Design review of a minibinder against a PqqD family protein

Target, a PqqD family protein from Alphaproteobacteria: MQDDVTIAAVTTDRLYRQKTRLLSASVGDQVIMMSVELGRYFNLNPVAGRIWQLLATPCSLDRIVAELAPIYDAPEETIRAEAAHFLTRLEGEGLLIVTAAGEG

Starting binder, 69 residues: QKFSFYASLKVFDDEDKAFLKELNKILRKFRRQIREKGSISEKEFEELQKEFEKAIRKLSKKIDLFIDQ

A model of the two together, with the target as the first chain:
Amino acid sequence: MQDDVTIAAVTTDRLYRQKTRLLSASVGDQVIMMSVELGRYFNLNPVAGRIWQLLATPCSLDRIVAELAPIYDAPEETIRAEAAHFLTRLEGEGLLIVTAAGEG
Amino acid sequence: QKFSFYASLKVFDDEDKAFLKELNKILRKFRRQIREKGSISEKEFEELQKEFEKAIRKLSKKIDLFIDQ
């Protein structure tokens, strides 16, 4: 049985990182991205943009939540659920490099 | 909910590409350079990044760039 790509598959033992060859530009507190490989364009709102910034280096969901919790006045469980959902969206769009612990 | 912890990703589709056509020209130029040179250095990528930032800044002055729903 292969790994699920559901929210449950977005676990603490996976590391997420921005895919290479993505161009990005900040306009105000929004981020516009362009994937050279996909030939597609994306807009990230401020919260999404902050998560994206964390993914400049390999980052687990737990670390993302830990970085966001001091910044946002929201319950940690809400932050975790929203971040996990967003990571699933990014992965589904082909914008992430994902590695499993021990797989390198 | 009033405090906005909501992460939004908008995917530009065929309907939006008319506004981003000049950005596509920039990317096609850069794809051609990569293909002709075989790779792109860290310095060259930084230059591409600056050009993209300039193009986006110009575009944002001409139209309201989209706001998250």
């Amino acid at each position: 049985m292969q790994d699920d790509v559901t929210i449950a598959a977005v676990t603490t033992d996976r590391l997420y990182r921005q895919k290479t060859r993505l161009l990005s530009a900040s306009v105000g507190d929004q981020v516009i991205m362009m994937s050279v490989e996909l030939g597609r364009y994306f807009n990230l709102n401020p919260v999404a943009g902050r998560i994206w910034q964390l993914l400049a280096t390999p980052c687990s969901l737990d670390r993302i939540v830990a970085e966001l919790a001091p910044i946002y006045d929201a319950p940690e469980e809400t932050i975790r659920a929203e971040a996990a959902h967003f990571l699933t969206r990014l992965e589904g769009e082909g914008l992430l490099i994902v590695t499993a612990a021990g797989e390198g | 909910q009033k405090f906005s912890f909501y992460a939004s990703l908008k995917v530009f589709d065929d309907e939006d590409k008319a506004f981003l056509k000049e950005l596509n020209k920039i990317l096609r130029k850069f794809r051609r350079q990569i293909r002709e040179k075989g790779s792109i250095s860290e310095k060259e990528f930084e230059e591409l990044q600056k050009e993209f930032e300039k193009a986006i800044r110009k575009l944002s002055k001409k139209i309201d760039l989209f706001i998250d729903q």

The binder's N-terminal loop lies against a helical patch of the target that includes V47, I79 and F86. A short binder strand then pairs with the target's backbone around Y41 to N45, and the binder's two helices cover the sheet near target L23, A25, I32 and M34. All structures and binding outcomes here are computed predictions, not experimental observations. Each mutant is made from the current lead and compared with it.

1. Were the binder to take on V11I+E53I, predicted binding would stay about the same. Strand residue 11 rests on target F42 either way, and I53 in the second helix packs on target A25, which the glutamate only grazed. The added hydrophobic surface brings no evident gain, and the starting design remains the lead.

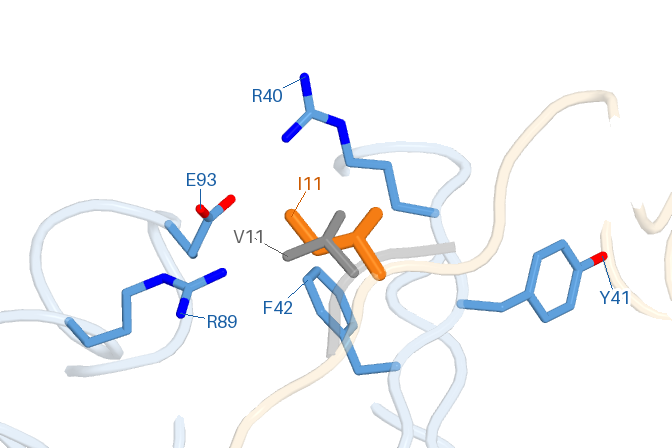
V11I beside target F42 and E93, with the old side chain gray, the new one orange and the target's residues blue. Each close-up shows one of several predicted models, with close polar atoms joined by dashes; the discussion ignores those that don't recur across predictions.

2. The predicted affinity conferred by L23I+Q49M trails the current lead's by a wide margin. Binder L23 in the first helix packed on target M34 and Y41, and Q49 in the second hydrogen-bonded to target S24's backbone. Methionine cannot make that bond, but the mutant's placement is too uncertain to assign a cause. It is dropped.

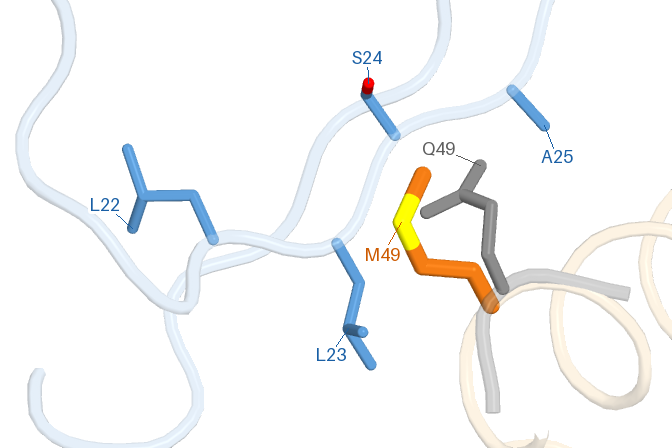
Q49M near target L23, S24 and A25.

3. Think of L9M+I56V as a predicted upgrade to binding. Strand residue M9 keeps leucine's contacts with target F42, L44, R89 and L90, and V56 in the second helix still covers target A25 and I32. Binder F30 and I34 newly reach target R21. Flexible methionine and smaller valine may let the binder settle more closely, though their effects cannot be separated. This becomes the lead.

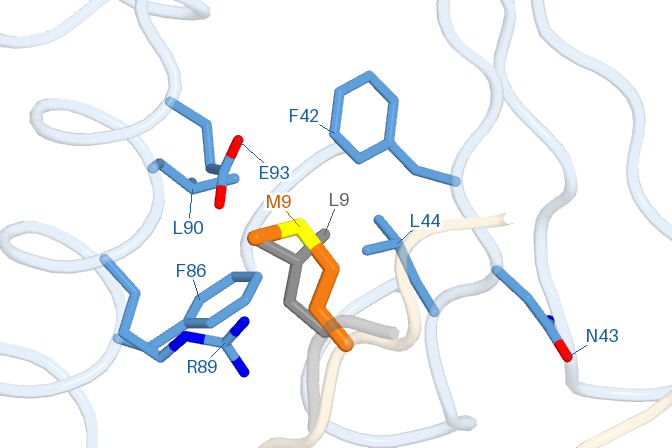
L9M among target F42, L44, F86, R89 and L90.

4. Consider F30Y+I67E, which leaves predicted binding about where it was. In the first helix, Y30 keeps target V36 but loses R21 and L23. In the tail, E67 gives up isoleucine's contacts with target Q30 and N45. The contacts do not explain why these losses cost so little. Neither change is kept.

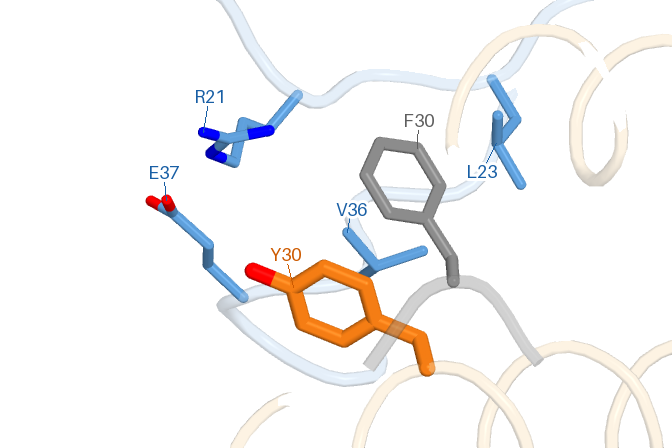
F30Y near target R21, L23 and V36.

5. Under F12P+L27R, the modelled interface becomes weaker. Binder F12, just past the strand, packed on target I32, Y41, F42 and N43 and paired with Y41's backbone. Proline, which has no amide hydrogen, keeps only packing on Y41. In the first helix, charged R27 loses leucine's contact with target V36. Either could be responsible, and the lead stands.

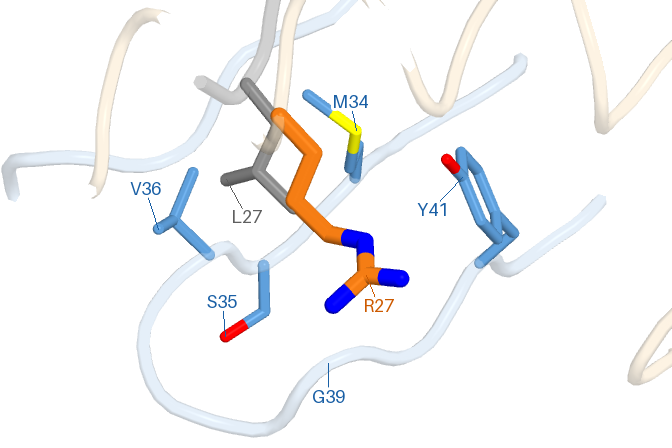
L27R near target M34, V36 and G39.

6. After F12T+F45L, predicted affinity is much lower. Small, polar T12 holds no stable contact with the target, and L45 in the second helix only brushes target T20 and L23, where phenylalanine packed on L22 and L23. Losing both the packing and the backbone pairing at position 12 is a plausible cause. The pair is discarded.

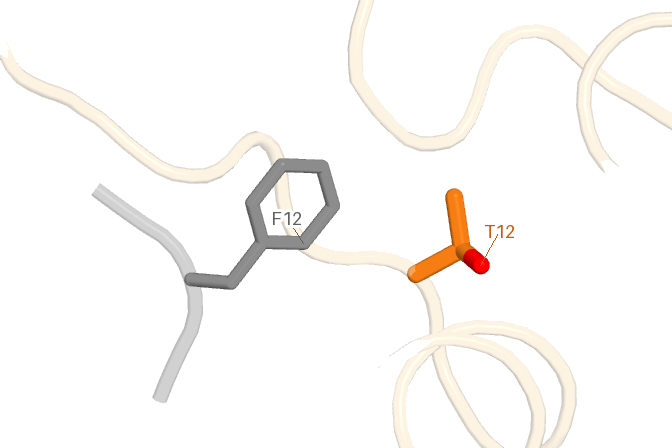
F12T, with the old binder laid onto the new pose.

7. Were the binder to carry R31Q+I34Y, a loss of binding would be expected. Both sit in the first helix. Shorter Q31 loses arginine's hydrogen bond to target V36's backbone, and Y34 leaves target R21, as does binder F30. This edge of the interface appears to loosen, and the lead is unchanged.

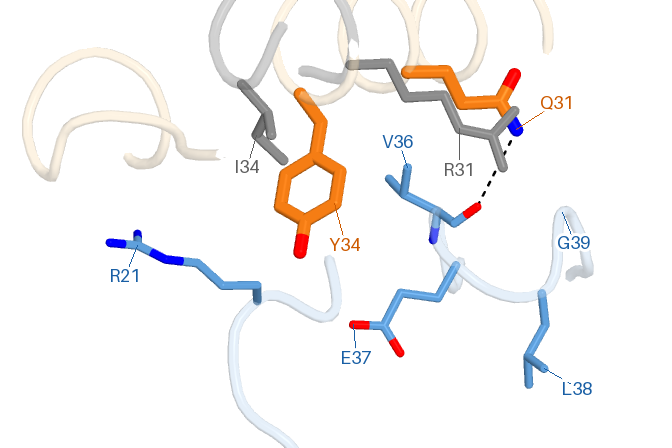
R31Q and I34Y near target R21, V36 and E37.

8. The computed affinity of A7I+F45I exceeds that of the current lead. In the N-terminal loop, I7 keeps alanine's contacts with target V47, A48 and F86 and adds I51 and E82, while binder F3 gains backbone pairing with target D73. I45 makes only glancing contact with target L23. Better filling of the hydrophobic pocket at position 7 is the likelier reason, though it is not tested alone. Both changes carry forward.

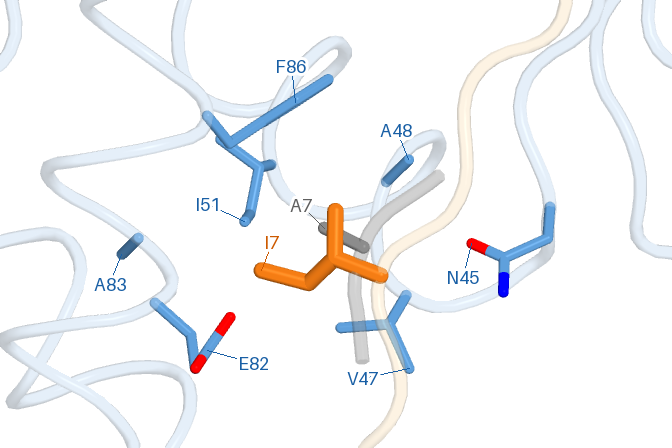
A7I among target V47, A48, I51, E82 and F86.

9. Think of L27W+I34E as roughly neutral for predicted binding. W27 retains packing on target M34, V36 and G39 and hydrogen-bonds to V36's backbone, while E34 forms a salt bridge with target R21. However, binder R31 loses its bonds to the backbone of target V36 and E37 and sits near the like-charged R21. Gains and losses may cancel, and the lead stays.

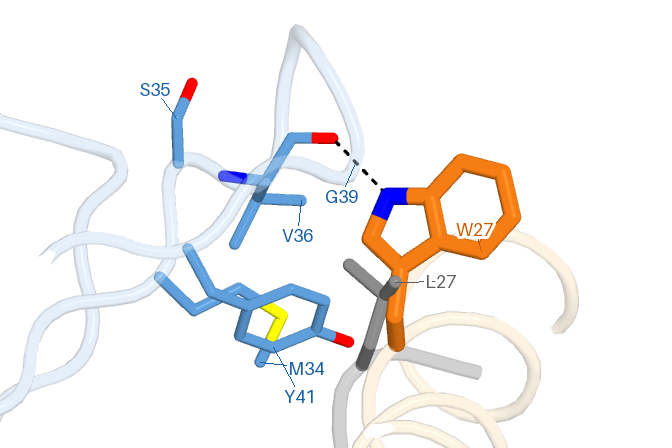
L27W against target M34, V36 and G39.

10. Consider F30W+F66H, which sharply worsens predicted binding. W30 keeps target V36 but loses R21 and L23. The more polar H66 in the tail abandons phenylalanine's packing on target V27, Q30, I32 and N43. Mutant 4 lost the same contacts at position 30 with little effect, which casts suspicion on F66H. Neither is retained.

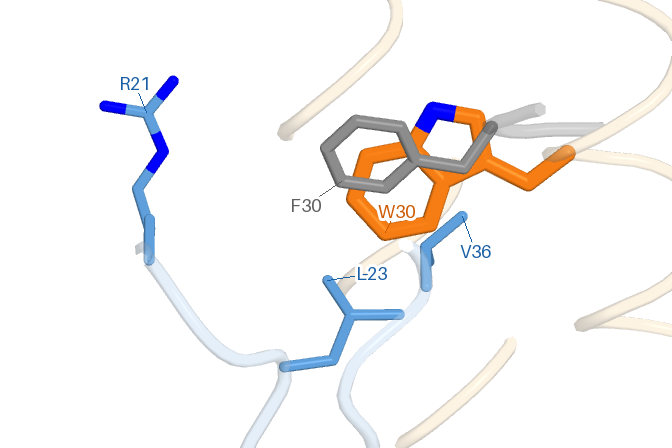
F30W near target R21, L23 and V36.

11. Under M9Q+K10F, the predicted interface becomes far weaker. Q9 leaves the largely hydrophobic pocket of target F42, L44, F86, R89 and L90, probably because a polar amide is costly to bury there. F10 packs on target Y41, but lysine's backbone pairing with target N43 is gone and the whole pose shifts. The lead holds.

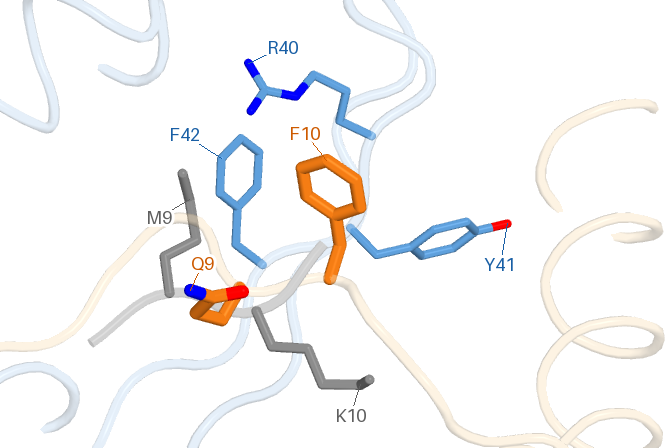
M9Q and K10F near target R40, Y41 and F42, with the old binder laid onto the new pose.

12. After F5Y+L20M, computed affinity is lower. In the N-terminal loop, Y5 gains target T78 and a hydrogen bond to I79's backbone but loses V47 and Y72. M20 in the first helix packs on target Y41 as leucine did. The hydroxyl may pull the ring off its hydrophobic seat. The mutant is set aside.

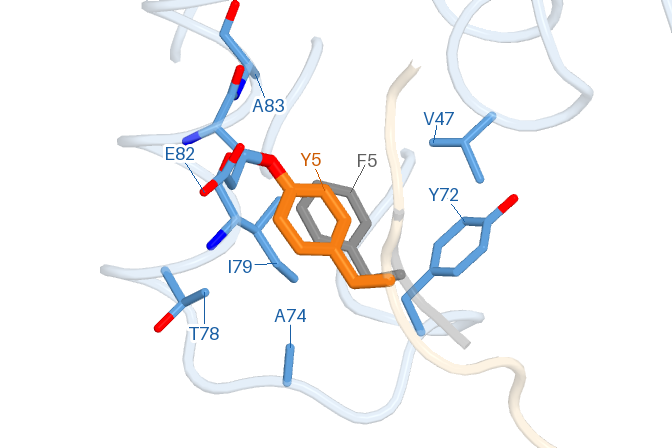
F5Y among target V47, Y72, T78, I79 and E82.

13. Were the binder to adopt F12A+D68F, predicted binding would fall. A12 keeps its backbone pairing and packing with target Y41 but loses I32, F42 and N43. In the tail, F68 gains packing on target N43. Backbone pairing alone seems unable to replace the ring at position 12, and the lead stays.

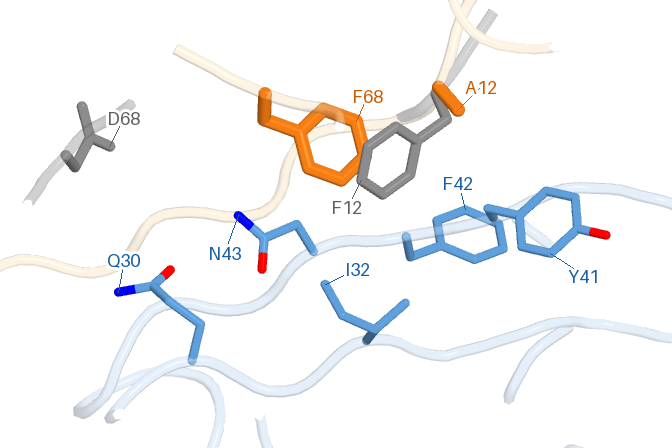
F12A and D68F near target Q30, I32, Y41, F42 and N43.

14. The predicted affinity conferred by F3K+V11I about equals the current lead's. K3 preserves packing on target Y72 and backbone pairing with D73 and adds pairing with I71, though its charge approaches target R50. I11 additionally reaches target E93. Position 3 probably works largely through its backbone. Neither change is adopted.

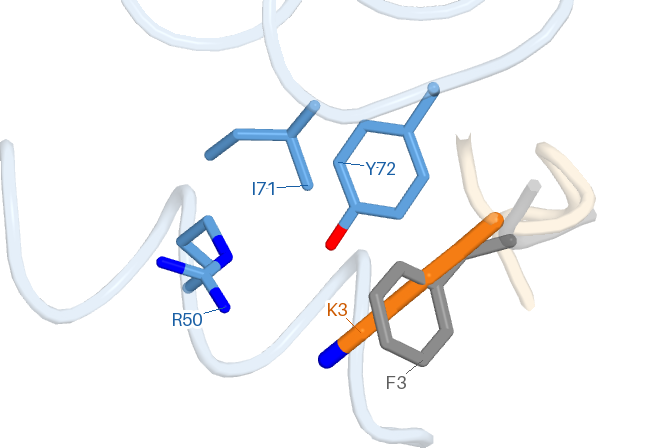
F3K near target R50, I71 and Y72.

15. Think of F30Y+D68F as an improvement in predicted binding. Y30 packs on target R21, L23 and V36 just as phenylalanine did, and F68 makes no lasting target contact, so the contacts do not explain the gain. Each change appeared earlier with another partner without a net benefit, and neither can claim the credit alone. This becomes the lead.

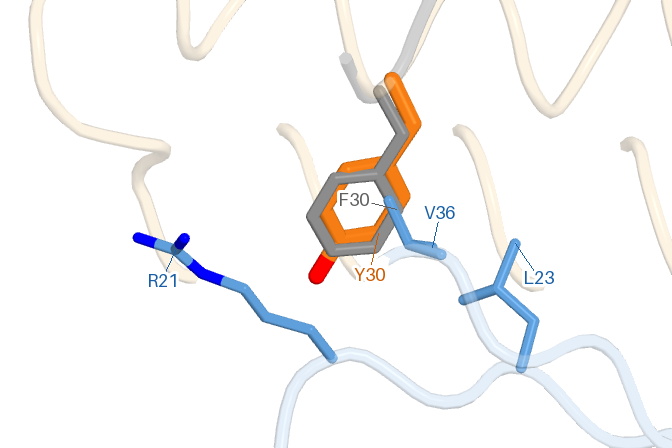
F30Y against target R21, L23 and V36.

16. Consider S4R+F12P, which greatly worsens predicted binding. R4 in the N-terminal loop gains a backbone hydrogen bond to target N45, but P12 loses its hold on the target. The pose shifts, and binder K2 and F3 leave target D73. As in mutant 5, proline probably disrupts the end of the paired strand. The pair is dropped.

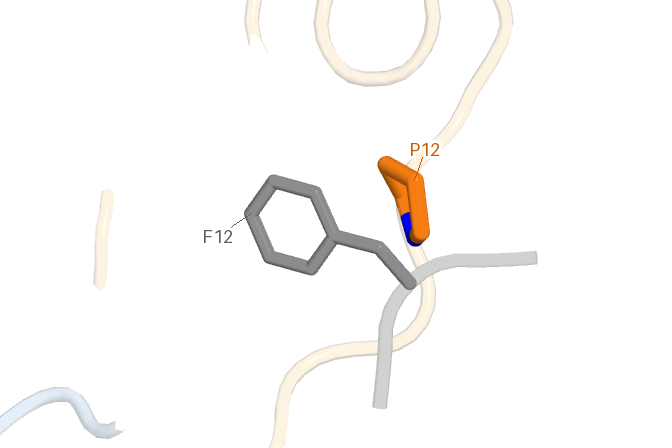
F12P, with the old binder laid onto the new pose.

17. Under I26F+V56S, the modelled interface weakens markedly. F26 in the first helix gains packing on target L23 and M34, but S56 only skims the hydrophobic patch of target A25, V27 and I32 that valine covered. Binder M9 and F12 also lose target F42. Serine may be too small and polar here, or F26 may wedge the helices out of place. The lead stands.

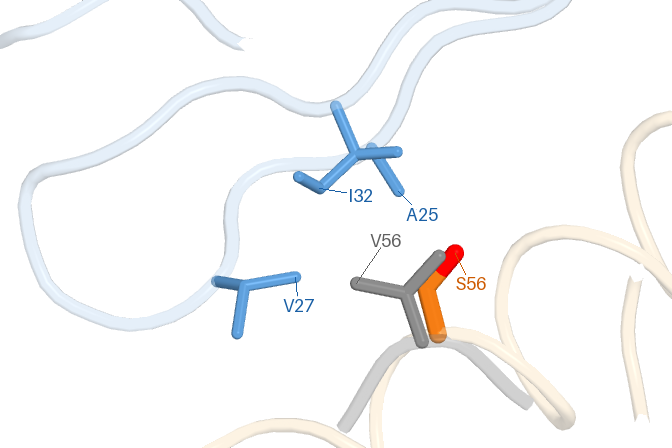
V56S near target A25, V27 and I32.

18. After F12Y+L27I, predicted affinity is much lower. Y12 keeps its pairing and packing with target Y41 but loses I32, F42 and N43, suggesting that even an added hydroxyl fits poorly. I27 loses target V36, so it may share the blame. Neither change is kept.

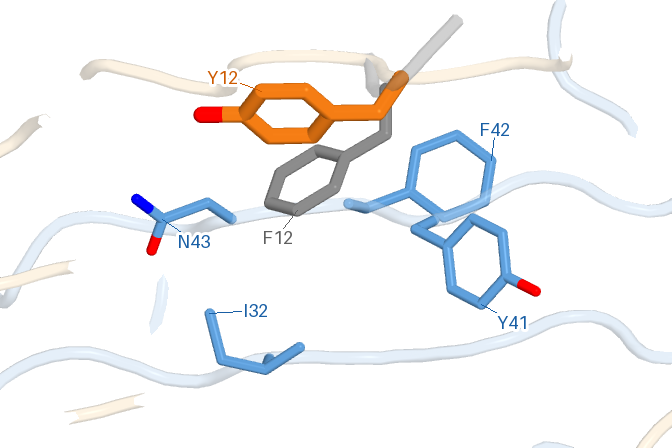
F12Y near target I32, Y41, F42 and N43.

The best design is mutant 15, which carries A7I+L9M+F30Y+F45I+I56V+D68F. It has a confidently modelled interface and is predicted to bind far better than the start.

Final binder: QKFSFYISMKVFDDEDKAFLKELNKILRKYRRQIREKGSISEKEIEELQKEFEKAVRKLSKKIDLFIFQ

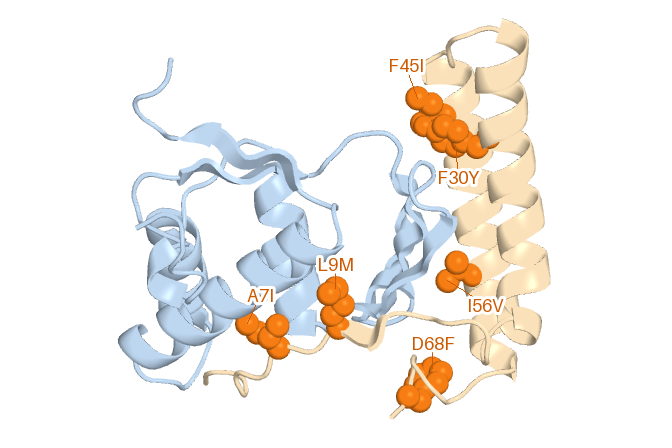
The final complex, with the target pale blue, the binder pale orange and side chains that differ from the start as orange spheres.

Since changes came in pairs, preferences at single positions are inferences. The predictions favor a binder whose residues 8, 10 and 12 pair with the backbone of target N45, N43 and Y41, anchored by hydrophobic side chains. These are phenylalanine at binder position 5, isoleucine at 7 in the target's V47, I51 and F86 pocket, methionine at 9 against target F42, L44 and L90, and phenylalanine at 12. Every mutant replacing F12 fares worse, even with tyrosine.

Over the target's sheet, the predictions favor keeping binder F52 and F66, with a compact hydrophobic residue such as valine at 56. They favor leucine or tryptophan at binder position 27 against target V36, tyrosine or phenylalanine at 30, and retaining binder R31 and Q49, which can hydrogen-bond to the target's backbone. Binder positions 3, 11 and 53 tolerate the substitutions tried. The things to avoid are proline at the strand's end, polar side chains at binder positions 5, 9, 56 and 66, and giving up hydrophobic packing for a new hydrogen bond.